The target was a TIGR04255 family protein from Hymenobacter, possibly a single domain of it. Its binding site centred on a helix bearing both small and acidic side chains, flanked by acidic loops, a glycine-rich loop and a strand near the amino terminus.

Target sequence: MNQQLAPIVGPEAASSLIRIQKAKIRECQLQAEFTEQRDPEAPTRVFTLTSPEPVHPDLQHRFARLIPHLCLLCEQLRETPDFWPDDDAPELPAHFDSFSVTGLSIGRGGGGVTLIGQRRLSGNRVLNLTSPYVAYDDETGSEYAYAGLLEAAVQEALAEVEAALRGKHRAAARQLNLFAPVAGFTALDEPFIPLSTTHA

The binder was a nanobody with this starting sequence: EVQLVESGGGLVQAGGSLRLSCAASGFTVSSSPMYWYRQAPGKQRVVVASIPRSGSTEYSNSVKGRFTISRDNAKNTVYLQMNSLKPEDTAVYYCARFGREGGRAITHWGQGTQVTVSS

Folding the sequences together gives this model.
């Protein structure tokens, strides 16, 4: 059985150029707007996709690493912290626990970003947050003090979005679910975890 | 053709220093934000330092105060000065440049240079 990831744009998708304009995670599913160009002389194709597969934990991790930027840009911290959480730290500091980044929108030419997220409030209320647009460093520099770290974090998130578009997703719980319930996911899809198995 | 070539890695005792170099060709280092990443064994590649076109450098917390990113426009080279090295700094270090033509993750990487910090 061929274990090749299922490309979104056909057999040549592994070599295609993908440019993501928007990505959101809703109910553990990726929604993306992107363009694809199969080679330098091919026409640009435009896609809007809602993936049926649950997002890979790596994509969730990379969106979570955008939370401190969302908080600073939306003035949800009273003071700029004197530190920045490392990308490889296992957890963000606890004062970020009430926040999530649910989406991002990439500026024309890839030179900036708008973050979309939420802050959980008391009483089951939710504050929806949309950051100002941040231009990283195109002409006059950025007014955002952490613009370089933001750009790096966004690029890492976009790499995981692209991987998801090319078939990377949370392994299908169907093979693991022979003896246990699905924890936190309801969708079944193609397994991509290396299994010792015939695909089913 | 854009190329990035890292050098200067090696074995060093904890508390020591190394200076990494990233020689660039095919573009001017002053016209593009430049980054240093590292990848420890079994871990994801993560950013540790950036130098934007403006020159206002930024660092991850784990290296802030110990590492300094800089560039020499005459040599078209980016540097990472690493002081007070710790065993946790052991990794392959990469320099990187992002393309500005689209929303792609990383446009250009070097081949990497190994840094090993012994205790």
């Amino acid at each position: 059985m061929n274990q090749q990831l299922a490309p979104i744009v056909g057999p040549e998708a592994a070599s295609s150029l993908i440019r993501i304009q928007k990505a959101k995670i809703r109910e553990c599913q990726l929604q993306a707007e992107f363009t694809e160009q199969r080679d330098p002389e091919a026409p640009t194709r435009v896609f809007t996709l809602t993936s049926p597969e649950p997002v890979h934990p790596d994509l969730q991790h990379r969106f979570a690493r955008l939370i401190p930027h969302l908080c600073l840009l939306c003035e949800q911290l009273r003071e700029t912290p004197d530190f920045w959480p490392d990308d490889d730290a296992p957890e963000l500091p606890a004062h970020f626990d009430s926040f999530s980044v649910t989406g991002l929108s990439i500026g024309r030419g890839g030179g900036g970003v708008t973050l979309i997220g939420q802050r959980r409030l008391s009483g089951n209320r939710v504050l929806n947050l949309t950051s100002p647009y941040v231009a990283y460093d195109d002409e006059t520099g950025s007014e955002y003090a952490y613009a370089g770290l933001l750009e790096a974090a966004v690029q890492e998130a976009l790499a995981e979005v692209e991987a998801a578009l090319r078939g990377k997703h949370r392994a299908a719980a169907r093979q693991l679910n022979l003896f246990a319930p699905v924890a936190g996911f309801t969708a079944l899809d193609e397994p991509f975890i290396p299994l010792s198995t015939t695909h089913a | 053709e854009v190329q990035l070539v890292e050098s200067g890695g090696g074995l060093v005792q904890a508390g020591g220093s190394l200076r990494l170099s990233c020689a660039a060709s095919g573009f001017t280092v002053s016209s593009s934000p430049m980054y240093w990443y590292r990848q420890a064994p079994g871990k994801q590649r993560v950013v540790v330092a950036s130098i934007p076109r403006s020159g206002s450098t930024e660092y991850s917390n784990s290296v802030k105060g110990r590492f300094t990113i800089s560039r020499d426009n005459a040599k078209n080279t980016v540097y990472l000065q690493m002081n007070s090295l710790k065993p946790e700094d052991t990794a392959v270090y990469y320099c990187a440049r992002f393309g500005r033509e689209g929303g792609r993750a990383i446009t250009h990487w070097g081949q990497g240079t190994q840094v090993t910090v012994s205790s």

All structures and changes in binding were computed, and none was checked by experiment. Residues are numbered sequentially along each chain, not by an antibody scheme. Each variant was made from, and compared with, the best design so far, called the template.

The first variant, P52Y in CDR2, was a far poorer predicted binder. The proline had made no consistent contact with the target, yet with tyrosine the complex could not be modelled reliably. Lost contacts could not explain this, although the large ring may have lacked room.

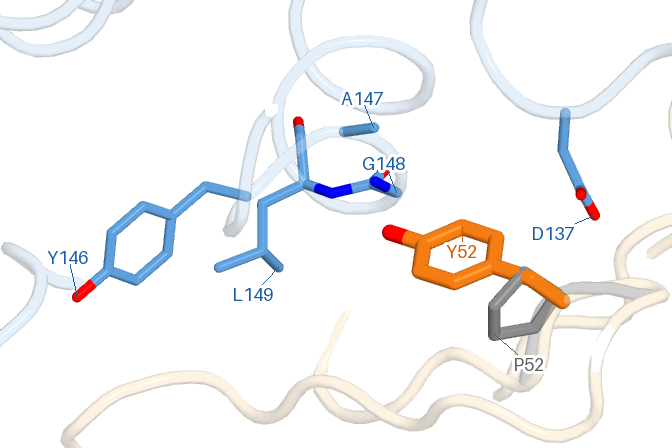
P52Y is shown near target D137 and Y146 to L149, with the old side chain gray, the new one orange and target residues blue. The close-ups each come from a single predicted structure, whose polar contacts are dashed; a bond that most other predictions lack is treated as absent in the text.

R104W, in CDR3, ranked far worse. The arginine had rested against target L17 and formed a salt bridge with E162, though near the like charge of R166. Tryptophan offered bulk without charge, and no dependable binding mode emerged.

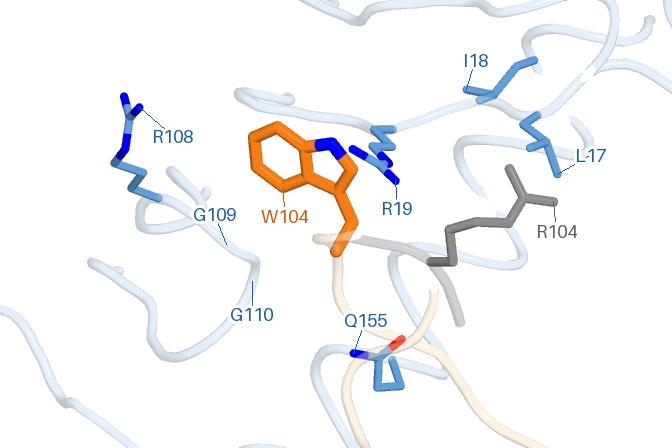
R104W is shown with target L17 to R19, R108 to G110 and Q155.

With Y35D, in CDR1, predicted binding was greatly reduced. The tyrosine had covered G148 and A152 on the target helix while hydrogen bonding to E151. Aspartate, which left the nanobody's placement uncertain, would probably uncover these small residues and bring a negative charge toward the glutamate.

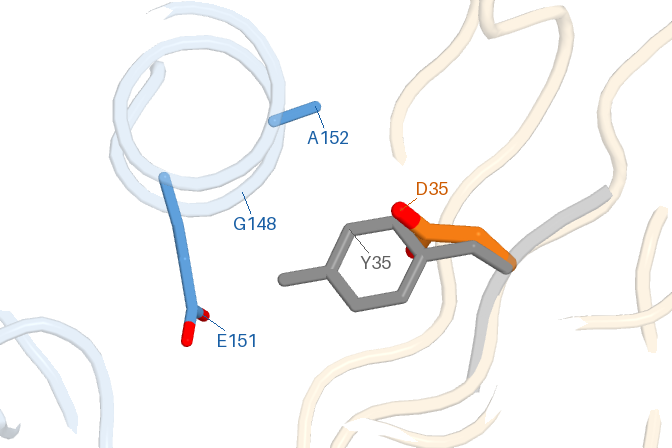
Y35D is shown beside target G148, E151 and A152.

Y35A also made the nanobody far less likely to bind, by the model, and gave no reliable complex. Because alanine is uncharged, this suggested that losing the ring and hydroxyl was damaging even without repulsion.

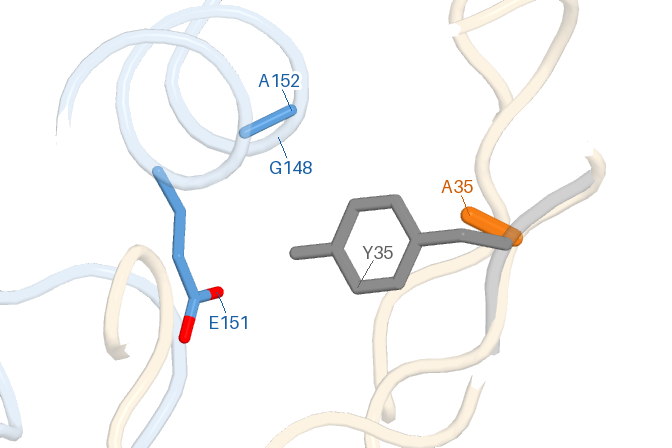
Y35A is shown beside target G148, E151 and A152.

The pair P52L and R104P ranked better and became the template. In CDR2, the leucine lightly brushed target Y136, D137 and G148, while binder P33 gained contact with D137. In CDR3, the proline lay against target L17 and R19, giving up the salt bridge but removing a positive charge near R166. Either substitution could have supplied the gain.

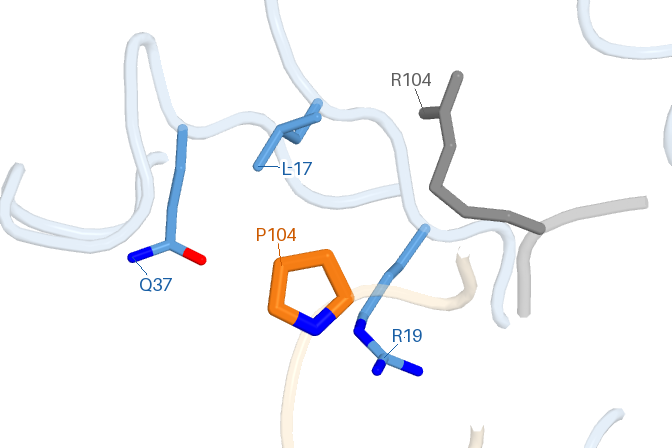
R104P is shown with target L17, R19 and Q37.

P104S improved predicted binding and was carried forward with L52. Serine exchanged the proline's packing for a hydrogen bond to target E162, and binder Y35 gained one to the backbone of target G148. A small, neutral hydroxyl may have suited a spot with both acidic and basic neighbours.

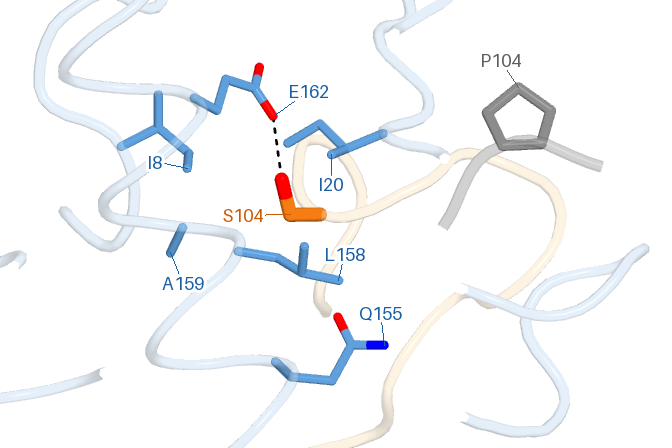
P104S is shown with target I20, Q155, L158, A159 and E162.

The Y35T variant was a much poorer predicted binder, with no trustworthy docked arrangement. Threonine retained a hydroxyl but was presumably too short to reproduce the tyrosine's hydrogen bonds to target G148 and E151, or its coverage of the helix.

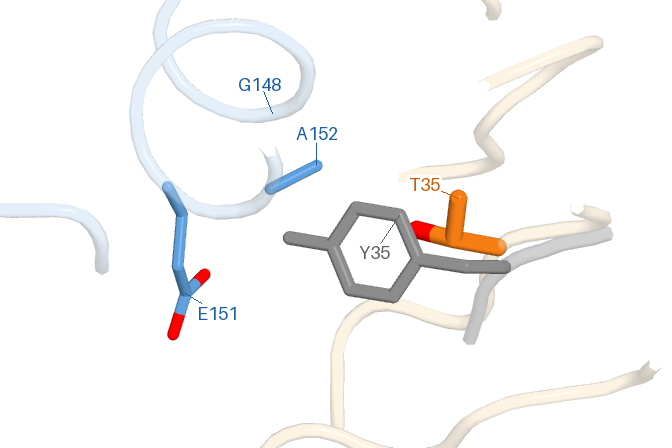
Y35T is shown beside target G148, E151 and A152.

Together, the CDR3 substitutions F98R and R100Y ranked worse. The phenylalanine had lain across target E151, A152 and Q155; arginine added a salt bridge to E151 but lost A152. At binder position 100, tyrosine kept the packing against target G110, G111, Y136 and E151, but replaced salt bridges to D137 and E151 with a hydrogen bond to E151. The nanobody shifted, and although its S104 reached target R19, its Y35 lost the bond to G148 and its Y37 parted from E156. Moving the positive charge apparently disturbed the fit along the helix.

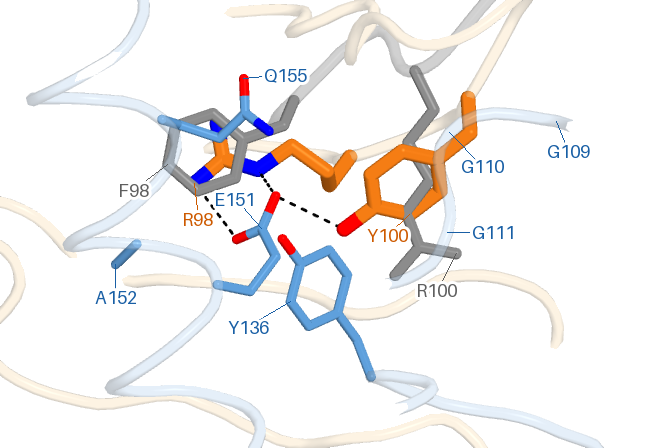
F98R and R100Y are shown with target G109 to G111, Y136, E151, A152 and Q155.

Combining E58Y with R100Y sharply reduced predicted binding, and no credible complex was found. Binder E58, in CDR2, had nestled against target Y146, G148 and L149 and hydrogen bonded to the backbone of A147, G148 and L149. A carboxylate suits the exposed amide groups at the start of a helix, so losing this cap was a plausible cause, though the salt bridges of binder R100 were removed too.

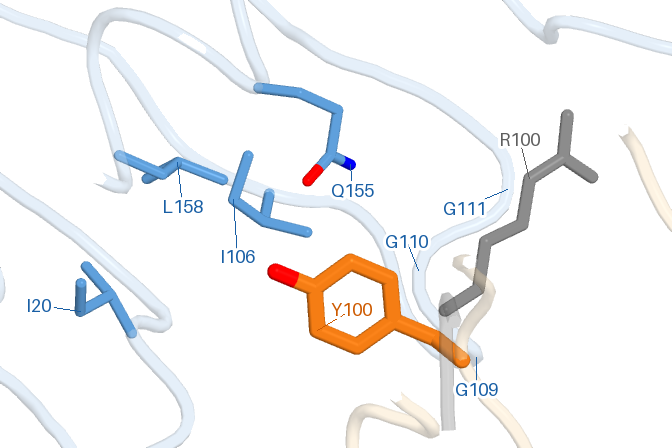
R100Y is shown with target I20, I106, G109 to G111, Q155 and L158.

The variant carrying F98S and S104R ranked far worse and could not be placed with confidence. It removed the aromatic ring from the target helix and replaced the serine that had bonded to target E162. Since arginine at 104 had allowed a defined complex in the starting design, the missing ring was the likelier cause, but it was not tested alone.

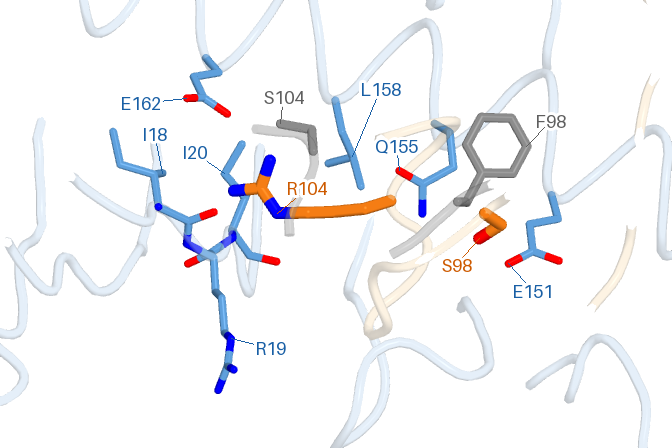
F98S and S104R are shown with target I18 to I20, E151, Q155, L158 and E162.

G99V, in CDR3, gave a better predicted binder and joined L52 and S104 in the template. Neither glycine nor valine made a persistent target contact, and a salt bridge between binder K43 and target D88 was lost, so the contacts did not explain the gain. The branched valine may have restricted the loop to a favourable shape.

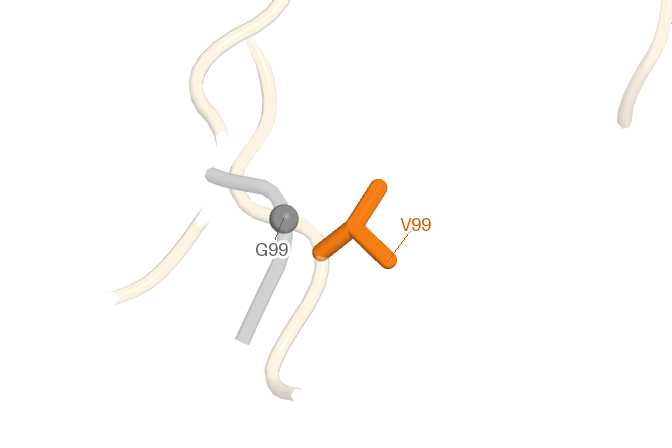
G99V is shown with no target residue close enough to be drawn.

With Y35L and R53K, the nanobody was less likely to bind, by the model. Leucine only grazed target A152 and could not make the tyrosine's hydrogen bonds. In CDR2, the arginine had held target D137 through hydrogen bonds and a salt bridge and had also leaned on D138, whereas lysine scarcely reached either. Retaining hydrophobicity at one position and charge at the other thus did not preserve the contacts, though the two effects could not be separated.

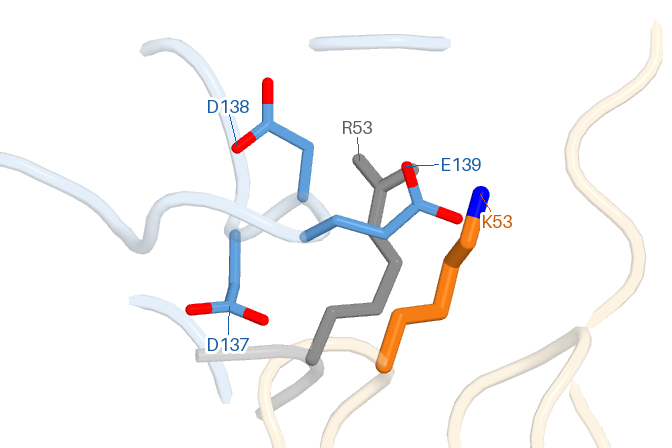
R53K is shown beside target D137, D138 and E139.

Predicted binding was greatly reduced by G103V, in CDR3. The glycine had skimmed target I20, I106 and G110; valine instead made glancing contact with I18, R19 and Q155, and binder E101 lost its salt bridge to target R19. The loop may have needed glycine's small size or backbone freedom here.

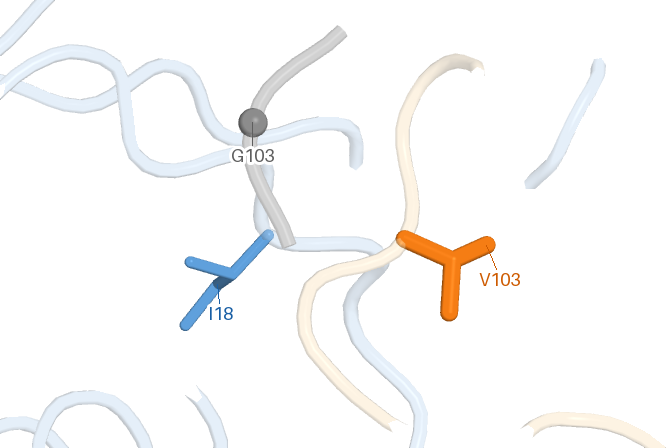
G103V is shown beside target I18.

E58Y paired with S104R was a far poorer predicted binder and yielded no convincing complex. In this template, the serine made only faint contact with target I18, R19, Q155 and L158, while the glutamate still capped the helix. Both variants containing E58Y had now fared very poorly, which implicated the cap without isolating it.

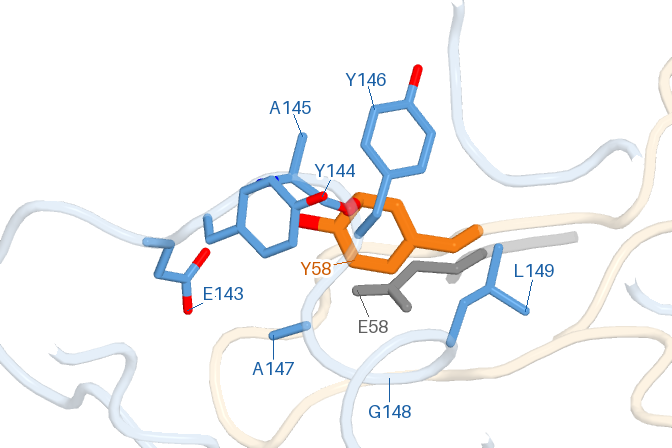
E58Y is shown with target E143 to L149.

R100L with G102P, both in CDR3, ranked far worse. Leucine kept contact with target G110 but lost Y136 and the salt bridge to E151. The glycine had shared a backbone hydrogen bond with target G109, whereas proline, which is rigid and lacks an amide hydrogen, merely brushed target Q37. The nanobody moved, its S104 gaining a backbone hydrogen bond to target R19 as its E101 lost the salt bridge there. Lost charge and altered loop shape may both have contributed.

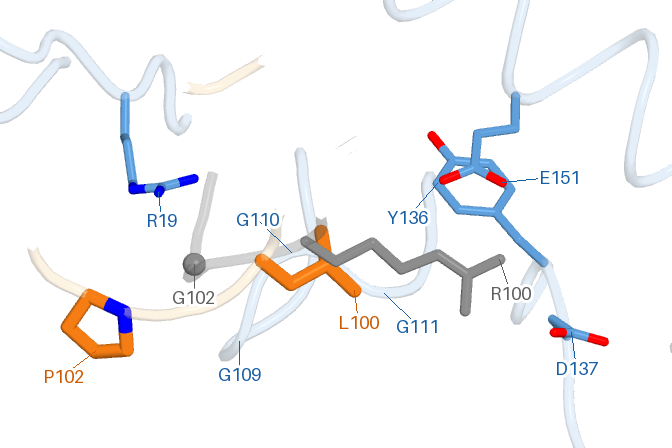
R100L and G102P are shown with target R19, G109 to G111, Y136, D137 and E151.

The best design overall therefore carried P52L, G99V and R104S, the last reached by way of proline. It ranked far better than the starting nanobody, and its interface was predicted with confidence.

Final sequence: EVQLVESGGGLVQAGGSLRLSCAASGFTVSSSPMYWYRQAPGKQRVVVASILRSGSTEYSNSVKGRFTISRDNAKNTVYLQMNSLKPEDTAVYYCARFVREGGSAITHWGQGTQVTVSS

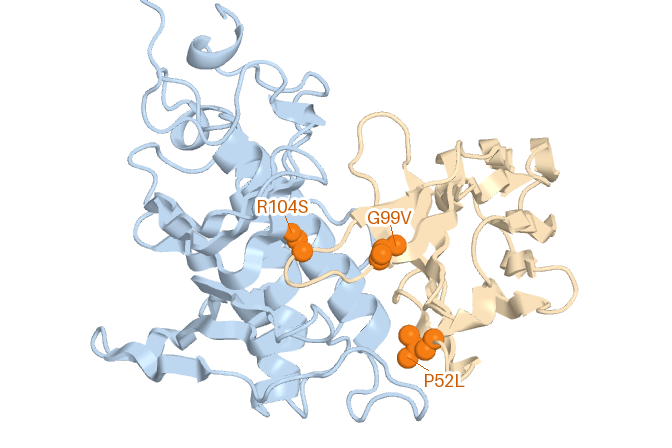
The final complex is shown with the target pale blue, the binder pale orange and the side chains from P52L, G99V and R104S as orange spheres.

Taken together, the predictions favoured a binder that laid the aromatic rings of Y35 and F98 on the target helix and capped its start with the carboxylate of E58. Around this core, they favoured arginines at 53 and 100 facing target D137 and E151, with binder E101 pairing with target R19. The evidence was most direct for Y35, since positions 53, 58, 98 and 100 were changed only in pairs and 101 was never varied.

The preferred supporting residues were leucine at 52, valine at 99, a small polar serine at 104, and glycines at 102 and 103. The changes to avoid, by the model, were shortening Y35, placing large aromatic residues at 52 or 104, and adding bulk at 103; less certainly, they included removing the ring at 98 or the helix cap, replacing either arginine, and stiffening position 102.